The binder, a nanobody, covers a patch made mostly of strands, with an adjoining loop and part of a helix, on a DDE-type integrase/transposase/recombinase from Actinomycetes.

Target sequence: MHDDPMQREFVTPAPNELWFSDITEHWTGEGKLYLCAVKDVFSNRIVDYSIDAQMTSSLAVSALNNAVLRRRDVAGCALHTDRGSPFRSRELQRALTGHRMTGSIGRDGA

Starting nanobody: QVQLQESGGGLVQAGGSLRLSCAASGNTDGIDLMGWYRQAPGKEREFVAAILYSGNTAYADSVKGRFTISRDNAKNTVYLQMNSLKPEDTAVYYCASIDNDYWGQGTQVTVSS

Predicted complex (target, then binder):
């Protein structure tokens, strides 16, 4: 959550304008768990998250859908992510479009 | 700045129960995702459970069904109810504010056979 200096420099004037999402690994002694969290840049608060044993598109989609359900009024909100494969999936892009959101990936050129 | 204080650790017989508490103090308005990790001697620290201030929980498979994380937002306190304890649960248990990378000092849990 705190590993992107660019995310720490963003400021927005209102909630639900820019969300940041990242995936972290957690050991359980029997295998890995992946945690995908969605944070609102305005408040620097986690809106919601998901956890799964596999780092797939469903991990990211679940976190996004959980966050949207929590906040409800998200049209126009951008989701900024790193270049990890769960964030580049067609499934996530369809979910963003369905919520009237857009994606932003930490690379030049969109 | 946030301070995390764990309590409730100790020695318990296998099959027994123990409840850990983690009280947060200081600037607690930035505490969203709280969790518990544990570390046994010679092993890496591992995830146990997490809870968002809104109540959404997650658990490691090894503790699912036996441990329950909960929180009292009015008291800024997170709990870990540990039931059906096994010797393999012996570890130092750490409370964490996962999103802010704050950690408690740890509390020892020892499960004897």

On this patch, the target's Leu35, Ile46, Tyr49 and Ile51 offer hydrophobic surface, while its Arg45, Asp48 and Arg70 carry charge. Residues are numbered sequentially along each chain, with no antibody scheme. All structures, and the effect of each mutation, are inferred by computation and have not been measured. Each variant is made from the incumbent, the best design so far, and compared with it.

## Variant 1: position 53

The binder is altered by aspartate in place of Tyr53, a CDR2 residue that rests against the target's Arg45. Its predicted grip tightens, and this variant becomes the incumbent. Asp53 forms a salt bridge with Arg45, which suggests that an opposite charge suits the arginine better than an aromatic ring does.

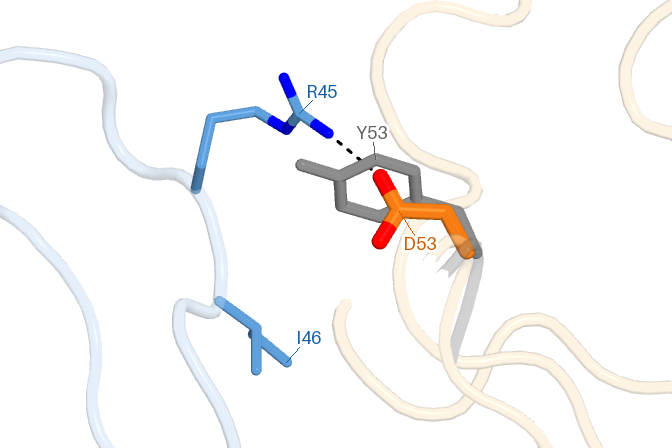
Aspartate (orange) in place of Tyr53 (gray), with target Arg45 and Ile46 (blue). Only one of the repeated predictions is pictured each time, with dashes for its possible hydrogen bonds; the text follows the consensus of the predictions, so the two can differ.

## Variant 2: position 33

Serine goes in place of Leu33, a CDR1 residue lying against the target's Leu35, Ile46 and Tyr49. This greatly weakens predicted affinity, and the incumbent stays. No reliable bound arrangement emerges; a small, polar serine probably leaves that hydrophobic cluster uncovered.

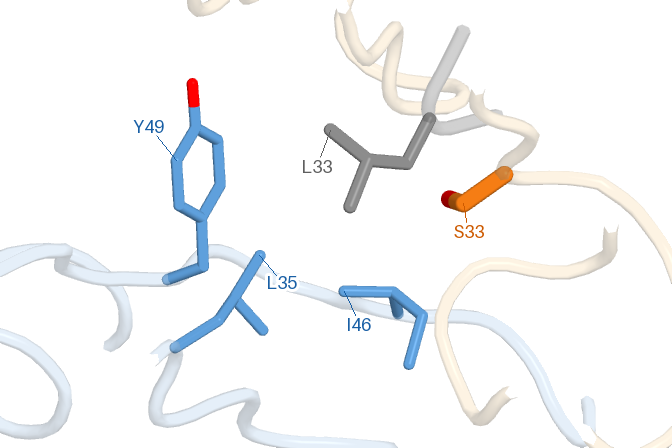
Serine in place of Leu33, with target Leu35, Ile46 and Tyr49.

## Variant 3: position 50

This variant has tyrosine in place of Ala50, a CDR2 residue that only grazes the target's Tyr49. For modelled binding, the mutation is highly detrimental, so alanine remains. The binder cannot be placed with confidence, perhaps because the ring needs more room than the interface offers.

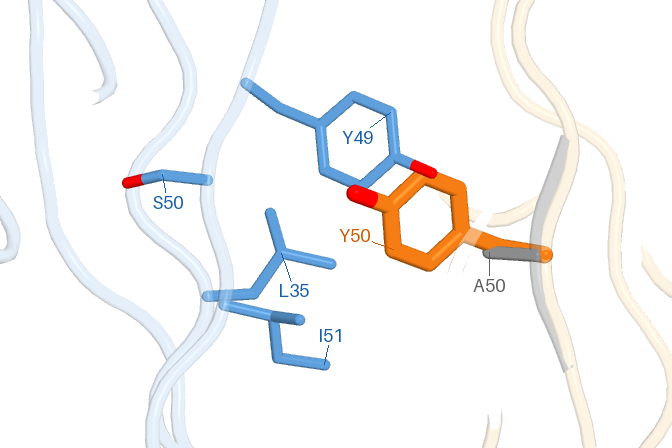
Tyrosine in place of Ala50, overlaid on the earlier design's pose, with target Leu35, Tyr49 and Ile51.

## Variant 4: position 56

The binder takes aspartate in place of Asn56 in CDR2. The asparagine hydrogen-bonds to the target's Asp48 and meets its Tyr49 through packing and a backbone hydrogen bond. The predicted grip loosens, and the incumbent stands. Asp56 keeps the backbone bond and gains a salt bridge with target Arg70, but it sits close to Asp48, where repulsion likely outweighs the gain.

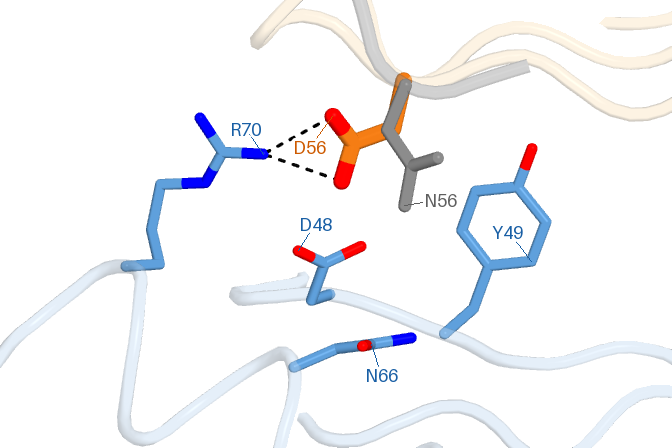
Aspartate in place of Asn56, with target Asp48, Tyr49 and Arg70.

## Variant 5: position 53

Glycine goes in place of Asp53, the binder's salt-bridge partner for target Arg45. Computed affinity falls sharply, and aspartate is kept. The bound position becomes uncertain. Glycine offers the arginine neither aspartate's charge nor tyrosine's surface, and it may also make the loop too flexible.

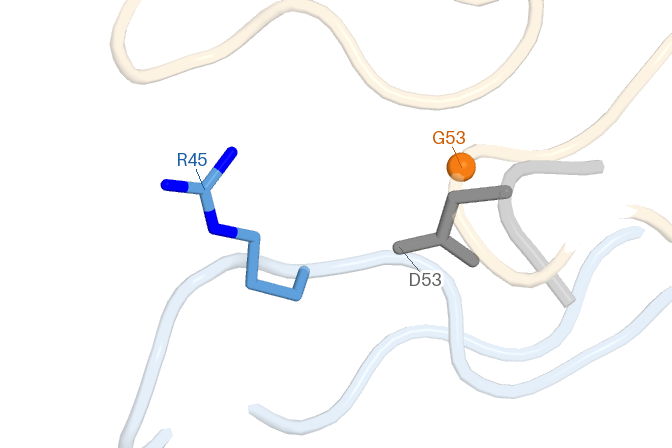
Glycine in place of Asp53, with target Arg45.

## Variant 6: position 56

Here tyrosine stands in place of Asn56, which hydrogen-bonds with the target's Asp48 and Tyr49. For predicted binding, this is very harmful, and the mutation is dropped. No dependable complex results; the bulky ring probably cannot reproduce the compact amide's fit beside Asp48.

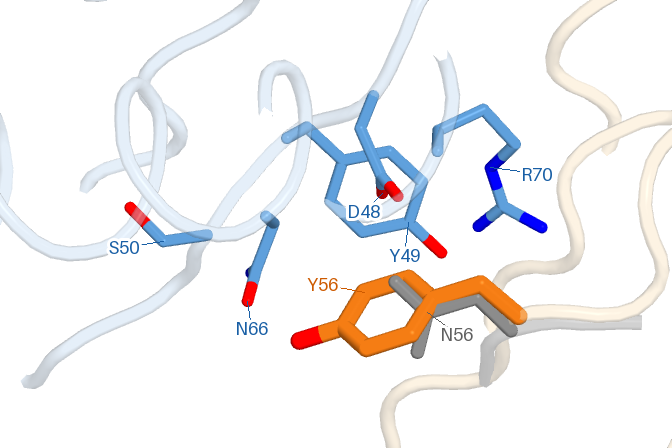
Tyrosine in place of Asn56, with target Asp48, Tyr49, Asn66 and Arg70.

## Variant 7: position 56

The binder is altered by methionine in place of Asn56, the same neighbour of target Asp48 and Tyr49. Its modelled hold becomes much looser, leaving the incumbent unchanged. Where it would sit is unclear. Methionine is flexible but has no side-chain donor for Asp48, so the lost hydrogen bond is a plausible cause.

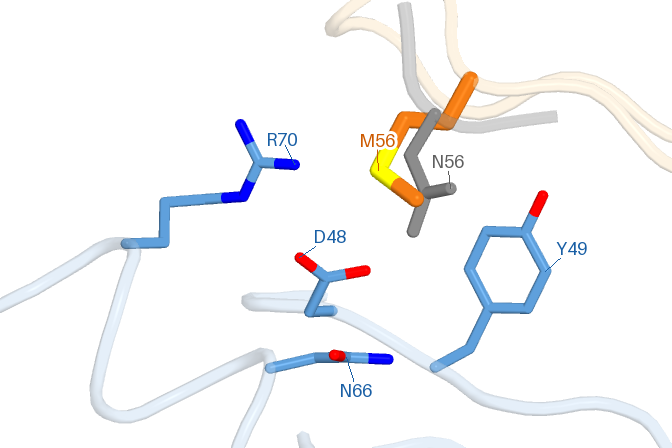
Methionine in place of Asn56, with target Asp48, Tyr49, Asn66 and Arg70.

## Variant 8: position 52

Phenylalanine goes in place of Leu52, a CDR2 residue nestled against the target's Ile46, Asp48 and Tyr49. This is expected to weaken affinity severely, and leucine stays. The prediction settles on no convincing complex. Both side chains are hydrophobic, so the larger, rigid ring is probably a poor steric match.

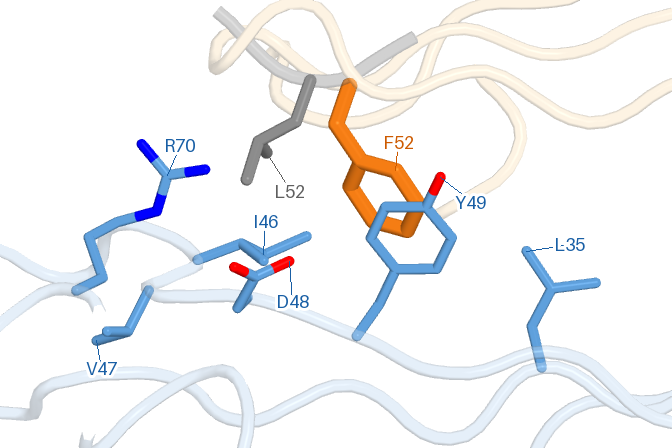
Phenylalanine in place of Leu52, with target Ile46, Asp48 and Tyr49.

## Variant 9: position 56

This variant carries valine in place of Asn56, the hydrogen-bond partner of target Asp48 and Tyr49. For computed binding, it is strongly detrimental, and asparagine is retained. Val56 preserves both the packing and the backbone bond with Tyr49 but makes no bond to Asp48. That points to the Asp48 bond as a major part of asparagine's contribution.

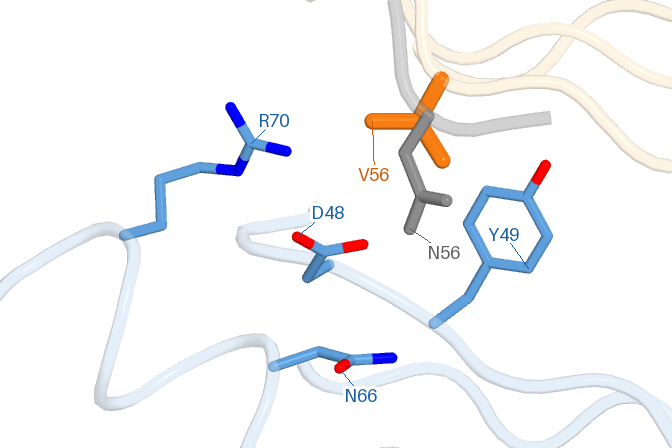
Valine in place of Asn56, with target Asp48, Tyr49, Asn66 and Arg70.

## Variant 10: position 32

The binder receives leucine in place of Asp32 in CDR1. The aspartate lies against the target's Arg45 and Ile46, forming a salt bridge with the first and a hydrogen bond to the backbone of the second. The predicted grip slackens greatly, and the incumbent holds. No trustworthy placement is found, presumably because leucine's side chain can make neither polar interaction.

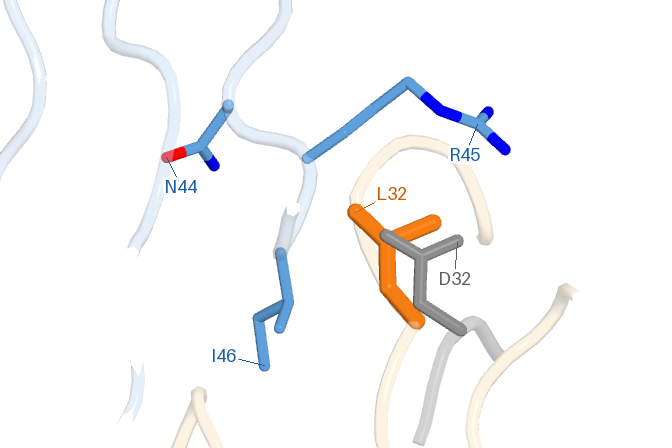
Leucine in place of Asp32, with target Asn44, Arg45 and Ile46.

## Variant 11: position 52

Proline goes in place of Leu52, which contacts the target's Ile46, Asp48 and Tyr49. This lowers modelled affinity and is not carried forward. Pro52 touches only Tyr49, and the binder's Asn56 loses its hydrogen bond to Asp48. Leucine thus appears both to fill this space and to help position the rest of the loop.

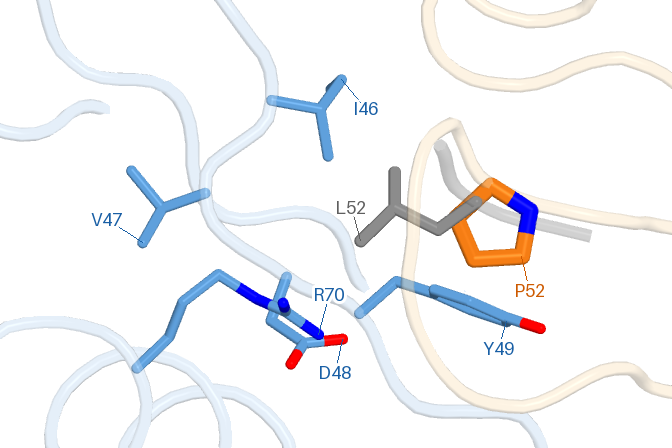
Proline in place of Leu52, with target Ile46, Asp48 and Tyr49.

## Variant 12: position 58

Here glycine stands in place of Ala58, a CDR2 residue that leans on the target's Tyr49 and shares a backbone hydrogen bond with it. For predicted binding, the mutation is beneficial, and it joins Asp53 in the new incumbent. Gly58 keeps the bond and gives up the packing. The contacts do not explain the gain, though glycine may let the backbone settle more comfortably.

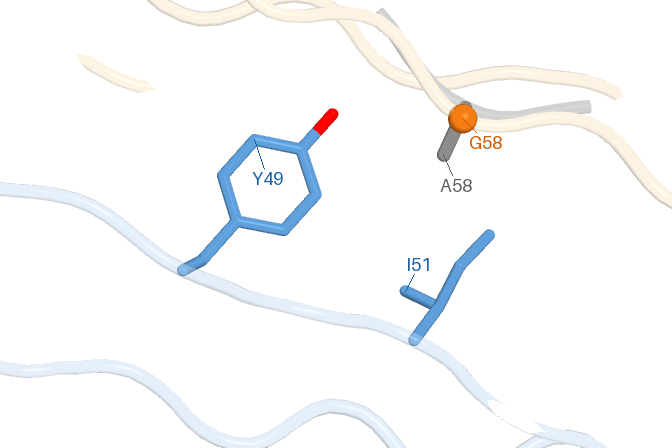
Glycine in place of Ala58, with target Tyr49 and Ile51.

## Variant 13: position 33

The binder is altered by valine in place of Leu33, which in the incumbent touches target Leu35 and Tyr49. Its computed hold is far weaker, so leucine remains. The binding geometry is left unresolved. Taken with serine, this suggests that hydrophobicity alone is insufficient and that leucine's reach and shape matter.

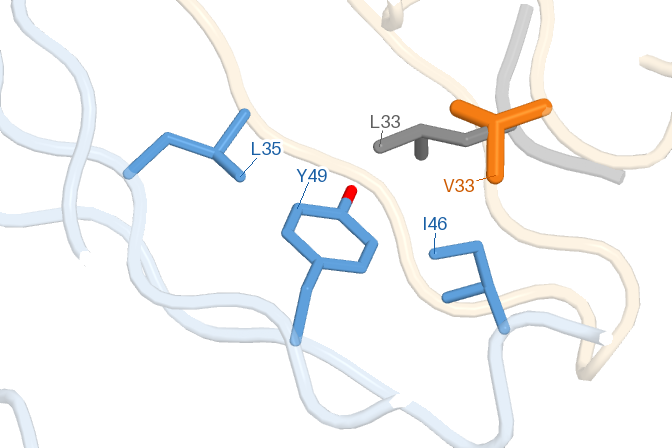
Valine in place of Leu33, overlaid on the earlier design's pose, with target Leu35, Ile46 and Tyr49.

## Variant 14: position 54

Asparagine goes in place of Ser54, a CDR2 residue hydrogen-bonded to the target's Arg70. This improves predicted affinity, and the variant takes over as incumbent. Asn54 rests against Arg70 and hydrogen-bonds to target Asp48. The longer amide likely helps by giving that carboxylate another donor.

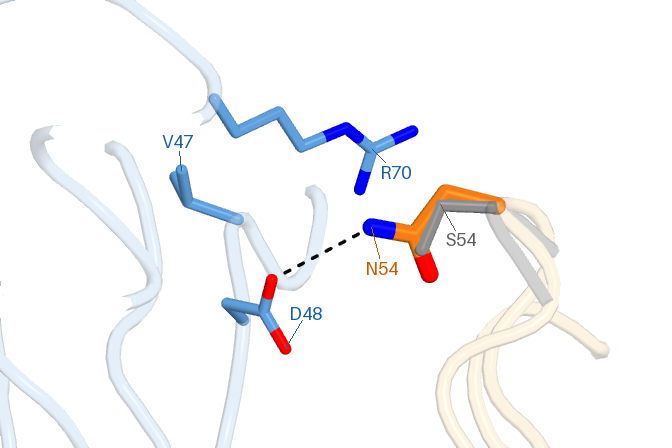
Asparagine in place of Ser54, with target Val47, Asp48 and Arg70.

## Variant 15: position 57

This variant has proline in place of Thr57, a CDR2 residue in marginal contact with the target's Tyr49. For modelled binding, the change is favorable, and the incumbent adopts it. Pro57 also just brushes Tyr49, so contacts offer no explanation. Proline may steady the backbone between binder positions 56 and 58, both of which bond to Tyr49.

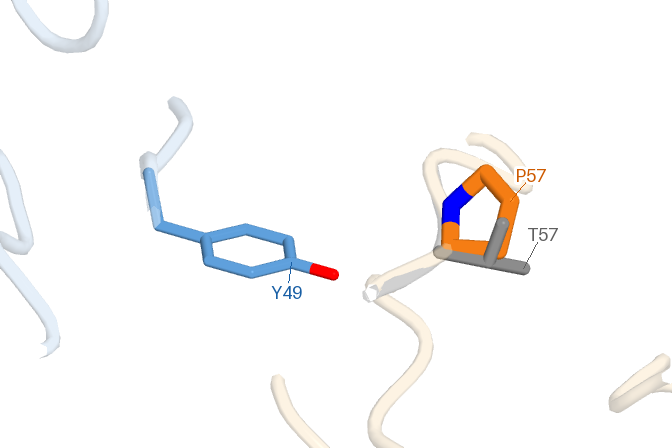
Proline in place of Thr57, with target Tyr49.

## Variant 16: position 50

The binder takes lysine in place of Ala50, which now makes a backbone hydrogen bond with the target's Tyr49. Its predicted grip loosens drastically, and alanine stays. No well-defined complex appears. As with tyrosine, crowding is the likely problem, perhaps compounded by burying a charge.

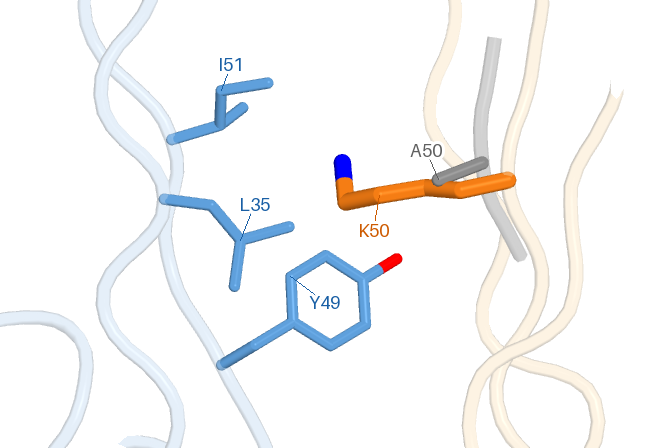
Lysine in place of Ala50, with target Leu35, Tyr49 and Ile51.

## The resulting design

The best design overall is variant 15, which combines Asp53, Asn54, Pro57 and Gly58, all in CDR2. It is predicted to bind far better than the starting nanobody, through a confidently modelled interface in which Asp53 forms salt bridges with both Arg45 and Arg70 of the target.

Final nanobody: QVQLQESGGGLVQAGGSLRLSCAASGNTDGIDLMGWYRQAPGKEREFVAAILDNGNPGYADSVKGRFTISRDNAKNTVYLQMNSLKPEDTAVYYCASIDNDYWGQGTQVTVSS

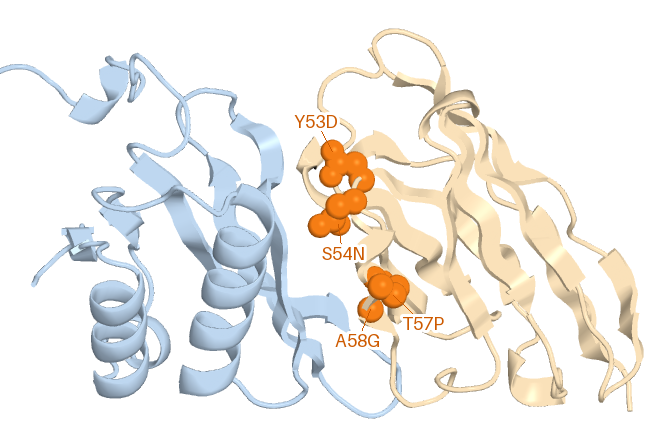
The whole final complex, with the target pale blue, the binder pale orange and side chains that differ from the start as orange spheres.

## What this target wants

The predictions favor a closely fitted hydrophobic centre with complementary polar groups around it. Leucines at binder positions 33 and 52 cover the target's Ile46 and Tyr49. Aspartates at binder positions 32 and 53 meet the target's arginines, and asparagines at 54 and 56 donate hydrogen bonds to its Asp48.

Where backbone bonds join the binder to target Tyr49, the predictions favor small residues, alanine at 50 and glycine at 58, with proline alongside at 57. The binder's framework residues Tyr37 and Phe47 also hydrogen-bond to target His26 and Trp27, respectively, although no variant tests their importance.

On the binder, the predictions argue against large side chains at 50, shorter ones at 33, phenylalanine or proline at 52, and removing the charge at 32 or 53. They also disfavor trading the amide at 56 for a hydrophobic group, or for a negative charge beside the target's Asp48.